Side-chain swaps in an antibody against a Vibrio SulA-like protein

The starting design was an antibody Fv set against two helical stretches and nearby loops of a SulA-like leucine-rich domain-containing protein from Vibrio. All structures and binding effects described here were computed, not measured.

Target: MYQASAHNHFSNQVHPAIQQTCDIDFFDKLEVLSQQDQWILFTSECPKISSLDLTSSQVNPKKIIQMKPSHTQSELQIVVRAIKAGNASAIVASGKINIVNQNLLKQLAHEHHCEVFFL

Starting design: VH: QVQLQQPGAELVKPGASVKLSCKASGYTFTNFWINWVKQRPGQGLEWIGNILLGDGDTHYNEKFKNKATLTVDTSSSTAYMQLSSLTSDDSAVYYCANRFGSVDYWGQGTLVTVSA VL: DIVMTQAAPSVPVTPGESVSISCRSSKSLVSDFGFTYLYWFLQRPGQSPQLLIYRNSNRASGVPDRFSGSGSGTAFTLRISRVEAEDVGVYYCLQALGSTRTFGAGTKLELK

This is the structural model for those sequences.
């Protein structure tokens, strides 16, 4: 297992189990998309982007919304609804959504002029 | 085409203040970071601070916290840096810059000359 | 505060040769996501700086593949293979971990 989970000694740093799991292309796109007028939505199942990475980058954190957990809808259903609502340039969901559904969501997002990413 | 426009030069007297402008044009959006960078003649680059053009959030290098004040006019897409209590040490080229992922944009710089 | 050190103020080079420029930080530049917030810029004579490498090892748009960045959390190298005349200028490293940024003092690349 390749993930290096290292909590460091810094008081304001988050040490998630995820180390270098963020795709370079995803983060580059996040920097660009966060400086546009539309929202970037993260599902509650997604890990948060750490405050250290937000302040270290050119991401505009005010364009990122972490959605609240749902007790009645699956992550897949939430992503479908978010794509169809048309208020977002990007939706970021967890990699727990299987690859077949990931591919279907990418196609649906394309049809609705937004991007979807899986972490 | 995206660009950052800065006036070429400012001549100012010691003890005065100067307000430098950086106008963003060619962008279709209004919310991005503008960084300010100082370069004295023949010297290296120093980061002064940055400001979020859309709403004015700022970060400063501690060295410049009492020298520089960053502001924005969102309606004209213009960032400003005011330098106060000018001395000869403030004579430099001042750049504004931003970066979107793998692409960066720099103004041409404003040469500030502090002379009696 | 993070201190950035470029120990060599200048490096002479013959066109066609390879060169390495070093930069060190006083603390690790690695974030919670595992990105290394180290950047390289080139300033050619009379020009504004331009980005070469972002986040340690990624080439900026339009930068030739003869430029490459590498390094650990505190020690970084910019490598330029087959140096060309247009590569002449001053190379700066920059740390951007957290809310502040710090440039190194610069390393001037000069043709012999």
């Amino acid at each position: 297992m390749y993930q290096a989970s290292a909590h460091n000694h810094f008081s304001n740093q988050v040490h998630p189990a995820i180390q270098q799991t963020c795709d370079i292309d995803f983060f580059d796109k996040l920097e660009v998309l966060s400086q546009q007028d539309q929202w970037i939505l993260f599902t509650s199942e997604c890990p948060k982007i750490s405050s250290l990475d937000l302040t270290s980058s050119q991401v505009n954190p005010k364009k990122i919304i972490q959605m609240k957990p749902s007790h009645t809808q699956s992550e897949l259903q939430i992503v479908v609804r978010a794509i169809k609502a048309g208020n977002a340039s990007a939706i970021v969901a967890s990699g727990k959504i299987n690859i077949v559904n990931q591919n279907l969501l990418k196609q649906l997002a394309h049809e609705h002029h937004c991007e979807v990413f899986f972490l | 085409q995206v660009q950052l426009q800065q006036p070429g030069a400012e001549l100012v007297k010691p003890g005065a203040s100067v307000k430098l402008s950086c106008k963003a044009s060619g962008y279709t959006f209004t919310n991005f970071w503008i960084n300010w960078v100082k370069q004295r003649p023949g010297q290296g680059l120093e980061w002064i601070g940055n400001i979020l053009l859309g709403d004015g959030d700022t970060h400063y290098n501690e060295k410049f916290k009492n020298k520089a004040t960053l502001t924005v006019d969102t309606s004209s897409s213009t960032a400003y840096m005011q330098l106060s209590s000018l001395t000869s040490d403030d004579s430099a080229v001042y750049y504004c810059a931003n970066r979107f992922g793998s692409v960066d944009y720099w103004g041409q710089g404003t040469l500030v000359t502090v002379s009696a | 505060d993070i201190v950035m050190t470029q120990a060599a103020p200048s490096v002479p080079v013959t066109p066609g040769e390879s060169v390495s420029i070093s930069c060190r930080s006083s603390k690790s530049l690695v974030s919670d996501f595992g990105f290394t917030y180290l950047y390289w810029f080139l300033q050619r004579p009379g020009q504004s700086p331009q980005l070469l490498i972002y986040r340690n090892s990624n080439r900026a748009s339009g930068v030739p593949d003869r430029f490459s960045g590498s390094g650990s959390g505190t020690a970084f190298t910019l490598r330029i293979s087959r140096v060309e005349a247009e590569d002449v200028g001053v190379y700066y490293c920059l740390q951007a971990l957290g809310s502040t940024r710090t440039f190194g003092a610069g390393t001037k690349l000069e043709l012999k």

Residues are numbered sequentially along each chain, without an antibody numbering scheme. Light-chain CDR-L1 gathered around target D53, while light-chain R55 and heavy-chain R99 formed salt bridges with the acidic helix bearing target D28 and E31. Heavy-chain CDR-H2 reached target K62. Each step was compared with the parent sequence, the best design up to that point.

The first step, heavy-chain F100Q + light-chain G98V, was predicted to bind less tightly than the parent sequence. The pose changed: position 100 in CDR-H3 left target Q35 for Q58, and position 98 in CDR-L3 lost its backbone hydrogen bond to target S56. Either swap could have been responsible.

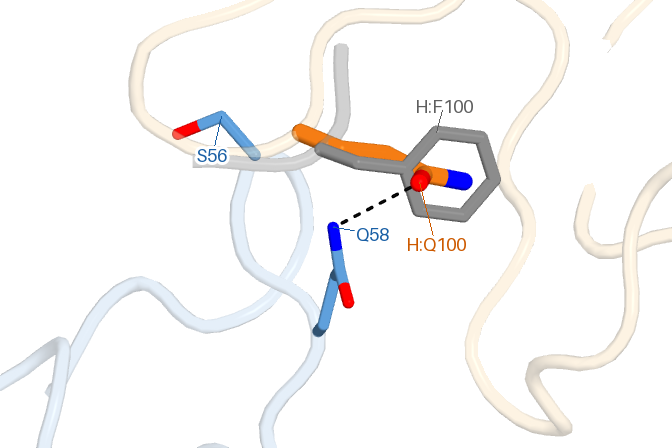
Heavy-chain F100Q near target S56 and Q58, with the old binder laid onto the new pose; close-ups show old side chains gray, new ones orange and target residues blue. Only one of the repeated predictions is pictured each time, with dashes for its possible hydrogen bonds; the discussion ignores those that don't recur across predictions.

The sequence containing light-chain A96N bound with about unchanged tightness in the model. In CDR-L3, alanine had only grazed target S56, whereas asparagine hydrogen-bonded to its backbone. Losses elsewhere, including the salt bridge from heavy-chain D57 to target K62, may have offset this. The swap was not kept.

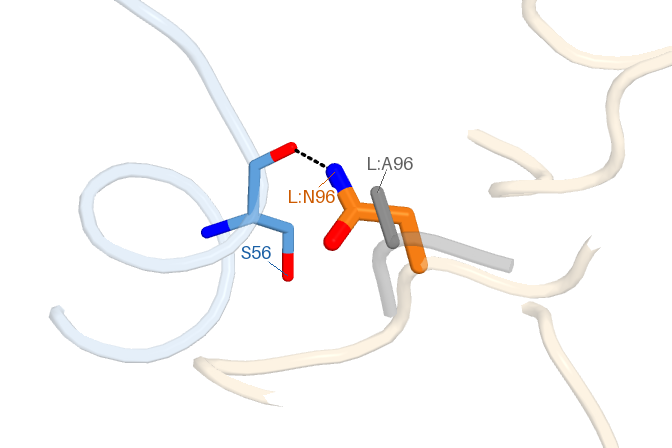
Light-chain A96N beside target S56.

In the light-chain K27F + F35W variant, the predicted hold on the target was weaker. Both positions lie in CDR-L1, where 27 made no lasting contact with either side chain. Tryptophan at 35 still rested on target F27 but gave up Q20 and C22. The two effects could not be separated, and the pair was dropped.

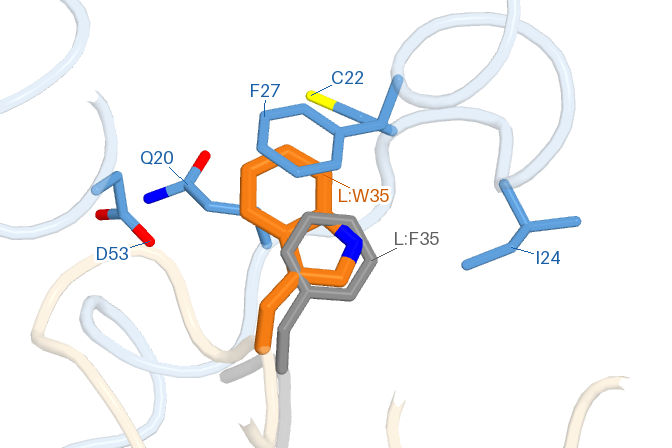
Light-chain F35W among target Q20, C22, I24, F27 and D53.

The heavy-chain G101A variant was predicted to bind more tightly and became the parent sequence. This CDR-H3 glycine had merely brushed target D28, E31 and V32. Alanine packed against D28, and its backbone hydrogen-bonded to E31. As the pose shifted, heavy-chain T30 and N31 also gained hydrogen bonds to target Q35. The methyl group probably filled a small gap against the helix and may have stiffened the loop.

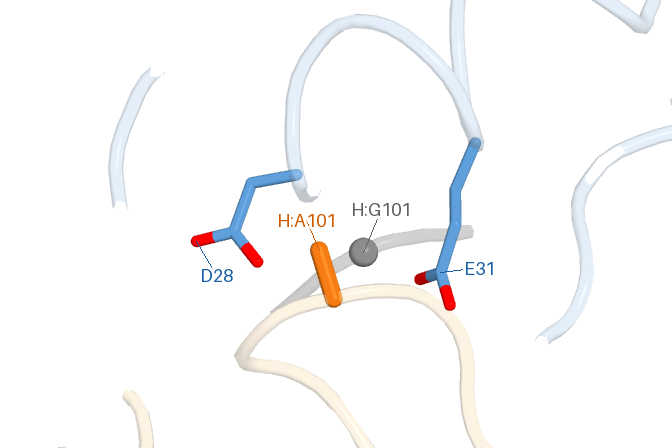
Heavy-chain G101A beside target D28 and E31.

On this new background, the sequence containing light-chain A96N again had about the same computed affinity. Position 96 gained a backbone hydrogen bond with target S56, but light-chain F33 lost its grip on target D53. This apparently even trade was not adopted.

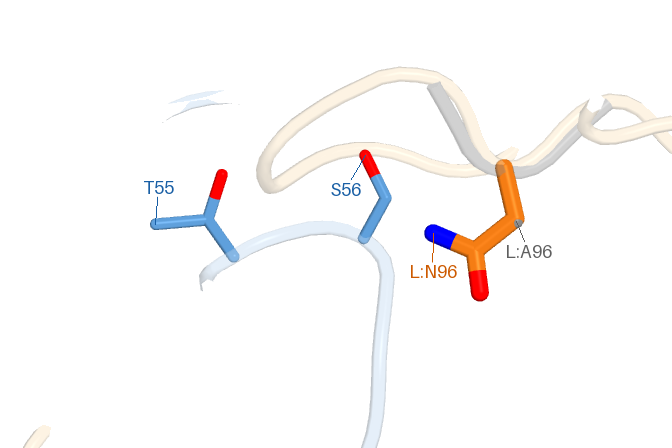
Light-chain A96N near target T55 and S56, with the old binder laid onto the new pose.

In the light-chain F35S variant, the modelled hold was essentially unchanged. Serine touched target F27 as phenylalanine had, and neighboring light-chain F33 picked up target F26 and F27, perhaps covering for the missing ring. The parent sequence stayed.

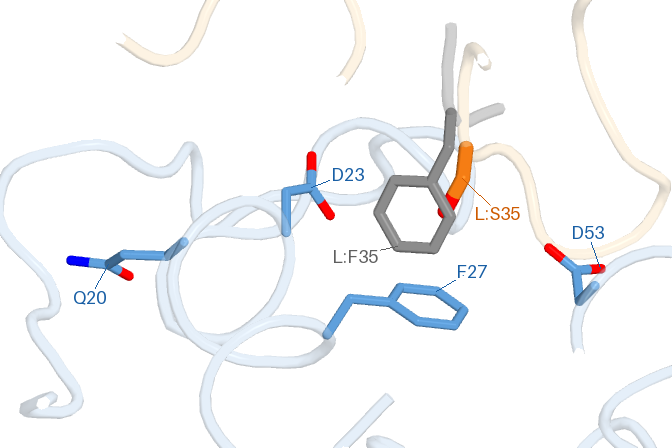
Light-chain F35S with target Q20, D23, F27 and D53.

The heavy-chain R99Y + light-chain Y37S variant was predicted to bind far less tightly. In CDR-H3, tyrosine lay against target Q58 and could not replace arginine's salt bridge to E31. In CDR-L1, serine hydrogen-bonded to the backbone of target S56, but the old tyrosine's packing on F27 and S56 and its hydrogen bond to D53 were gone. Either loss could have been costly at these acidic sites.

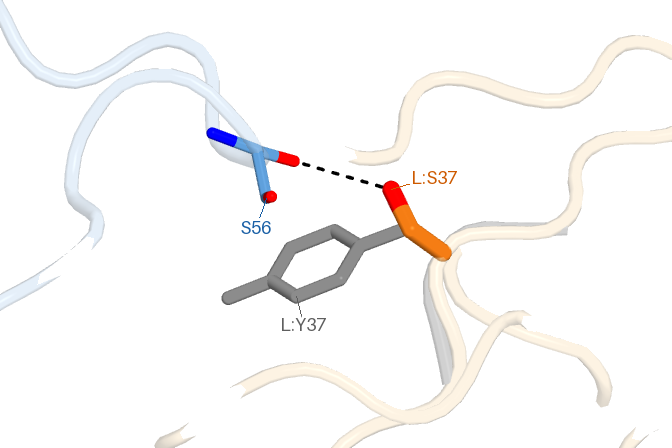
Light-chain Y37S beside target S56, with the old binder laid onto the new pose.

The sequence containing light-chain F35W alone was computed to bind about as tightly as the parent sequence, and was not kept. The larger ring reached target F26 and D53 as well as F27, but light-chain F33 let go of D53 and light-chain R55 lost its salt bridge to target E31. Added bulk seemed only to redistribute contacts.

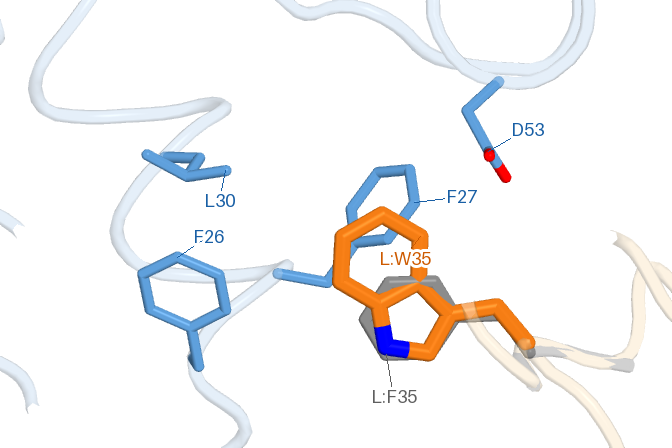
Light-chain F35W among target F26, F27, L30 and D53, with the old binder laid onto the new pose.

In the heavy-chain F100L + light-chain F35Y variant, the predicted hold was stronger, and both swaps entered the parent sequence. Phenylalanine at 100 had touched target Q35 and Q58, whereas leucine settled against E31 and Q35, a helical turn apart. Tyrosine at 35 kept the contact with target F27. A branched aliphatic side chain may suit the helix surface, but neither swap was tested alone.

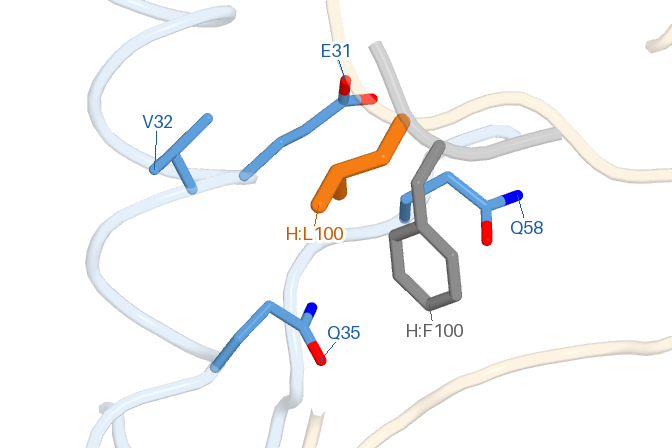
Heavy-chain F100L with target E31, V32, Q35 and Q58.

The light-chain A60V variant was predicted to bind far less tightly. Neither residue at this CDR-L2 position touched the target consistently. The pose shifted and light-chain Y37 stopped packing on target D53, but the contacts did not explain so large a decline.

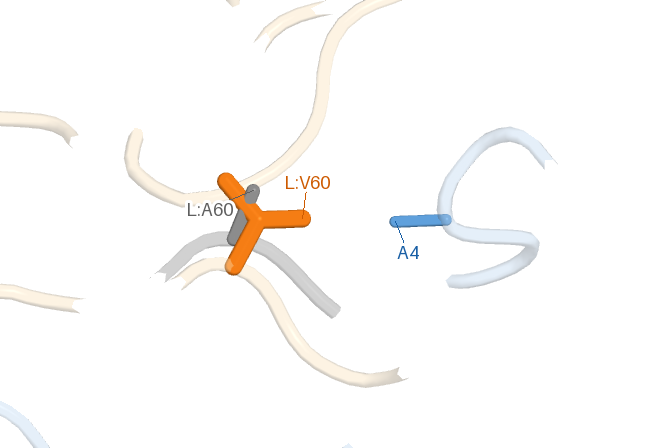
Light-chain A60V and target A4, with the old binder laid onto the new pose.

The sequence containing heavy-chain N31K bound far more loosely in the model. Asparagine in CDR-H1 had packed against target N60, whereas lysine only skimmed N60 and Q35, and heavy-chain L100 lost target Q35. The long, charged side chain probably fitted this neutral polar patch poorly.

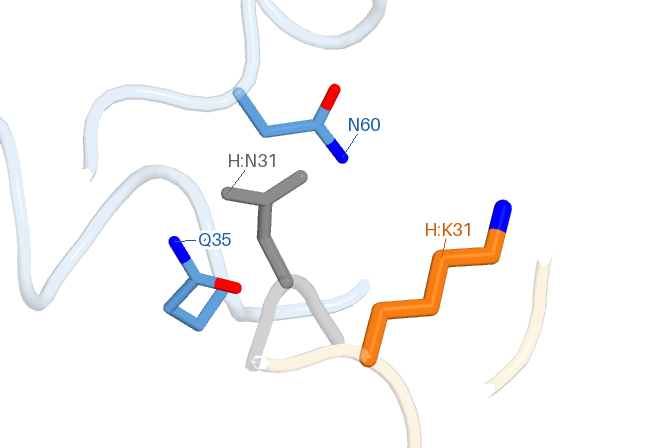
Heavy-chain N31K near target Q35 and N60, with the old binder laid onto the new pose.

In the heavy-chain R99T + light-chain S31R variant, the computed hold was much weaker. Position 99 exchanged its salt bridge to target E31 for a backbone hydrogen bond to Q58. In CDR-L1, arginine replaced serine's hydrogen bond to target D53 with a salt bridge and also reached S50 and L52. However, light-chain Y37 lost D53, and light-chain D32 came close to that like charge. Crowding around D53, the lost E31 pairing, or both may have been at fault.

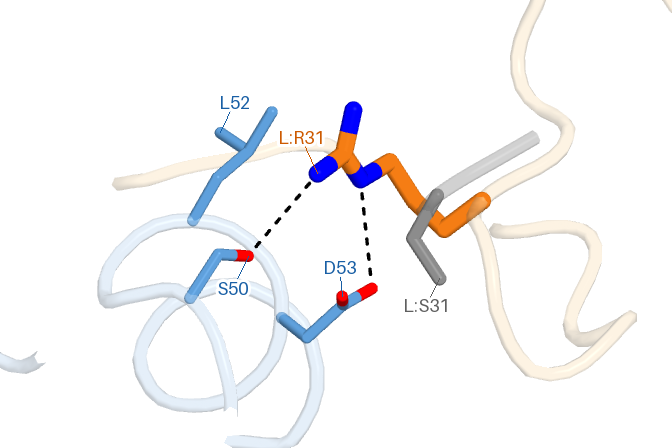
Light-chain S31R with target S50, L52 and D53, with the old binder laid onto the new pose.

The heavy-chain L100Y + A101S variant was predicted to bind far less tightly. Tyrosine kept target Q35 but lost E31, while serine lacked alanine's packing on target D28 and backbone hydrogen bond to E31. Together, the larger, more polar side chains appeared to unseat CDR-H3 from the helix.

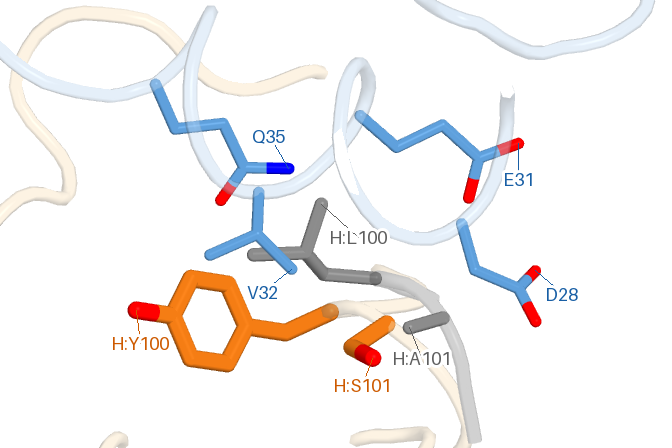
Heavy-chain L100Y + A101S with target D28, E31, V32 and Q35, with the old binder laid onto the new pose.

The sequence containing the heavy-chain A101G reversion was expected to bind more loosely, so alanine stayed. Glycine retained the backbone hydrogen bond to target E31 but no longer packed on D28, supporting the inference that the methyl group itself mattered.

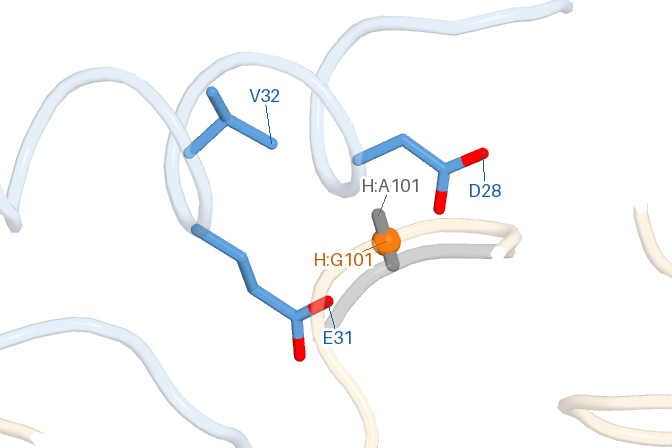
Heavy-chain A101G beside target D28, E31 and V32.

The best design overall carried heavy-chain F100L + G101A and light-chain F35Y. It was predicted to bind far more tightly than the starting design, and its interface was modelled with confidence.

Final design: VH: QVQLQQPGAELVKPGASVKLSCKASGYTFTNFWINWVKQRPGQGLEWIGNILLGDGDTHYNEKFKNKATLTVDTSSSTAYMQLSSLTSDDSAVYYCANRLASVDYWGQGTLVTVSA VL: DIVMTQAAPSVPVTPGESVSISCRSSKSLVSDFGYTYLYWFLQRPGQSPQLLIYRNSNRASGVPDRFSGSGSGTAFTLRISRVEAEDVGVYYCLQALGSTRTFGAGTKLELK

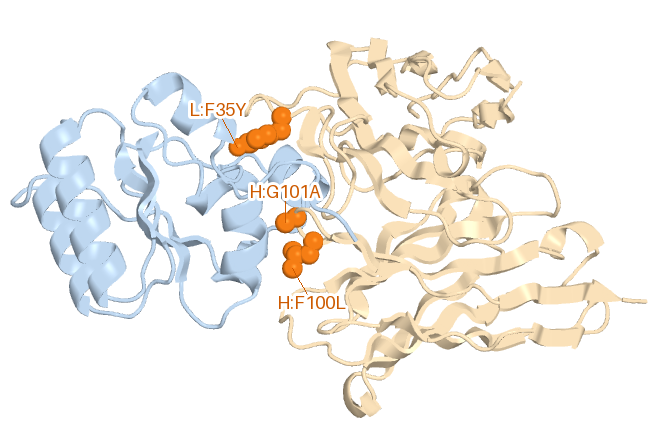
The final complex, with the target pale blue, the binder pale orange and side chains that differ from the start as orange spheres.

For this target, the predictions favored a close fit to the acidic helix. Alanine at heavy-chain 101, against target D28, had the clearest support. Leucine at heavy-chain 100 lay along target E31 and Q35, although its benefit was seen only alongside light-chain F35Y. Arginines at heavy-chain 99 and light-chain 55 paired with the target's E31 and its D25 and D28, respectively, and light-chain Y54 hydrogen-bonded to D28. Target D53 was held by a small hydroxyl side chain at light-chain 31 and aromatics at light-chain 33 and 37. At the edge, heavy-chain N31 met target N60, and heavy-chain D55 paired with target K62. Light-chain 35, against target F27, tolerated both small and large residues.

The predictions argued against lysine at heavy-chain 31, valine at light-chain 60 and glycine at heavy-chain 101. Less conclusively, because these came in pairs, they disfavored removing heavy-chain R99, replacing light-chain S31, Y37 or G98, and placing polar side chains at heavy-chain 100 and 101. New contacts tended to bring no predicted gain when they displaced those already holding target E31 and D53.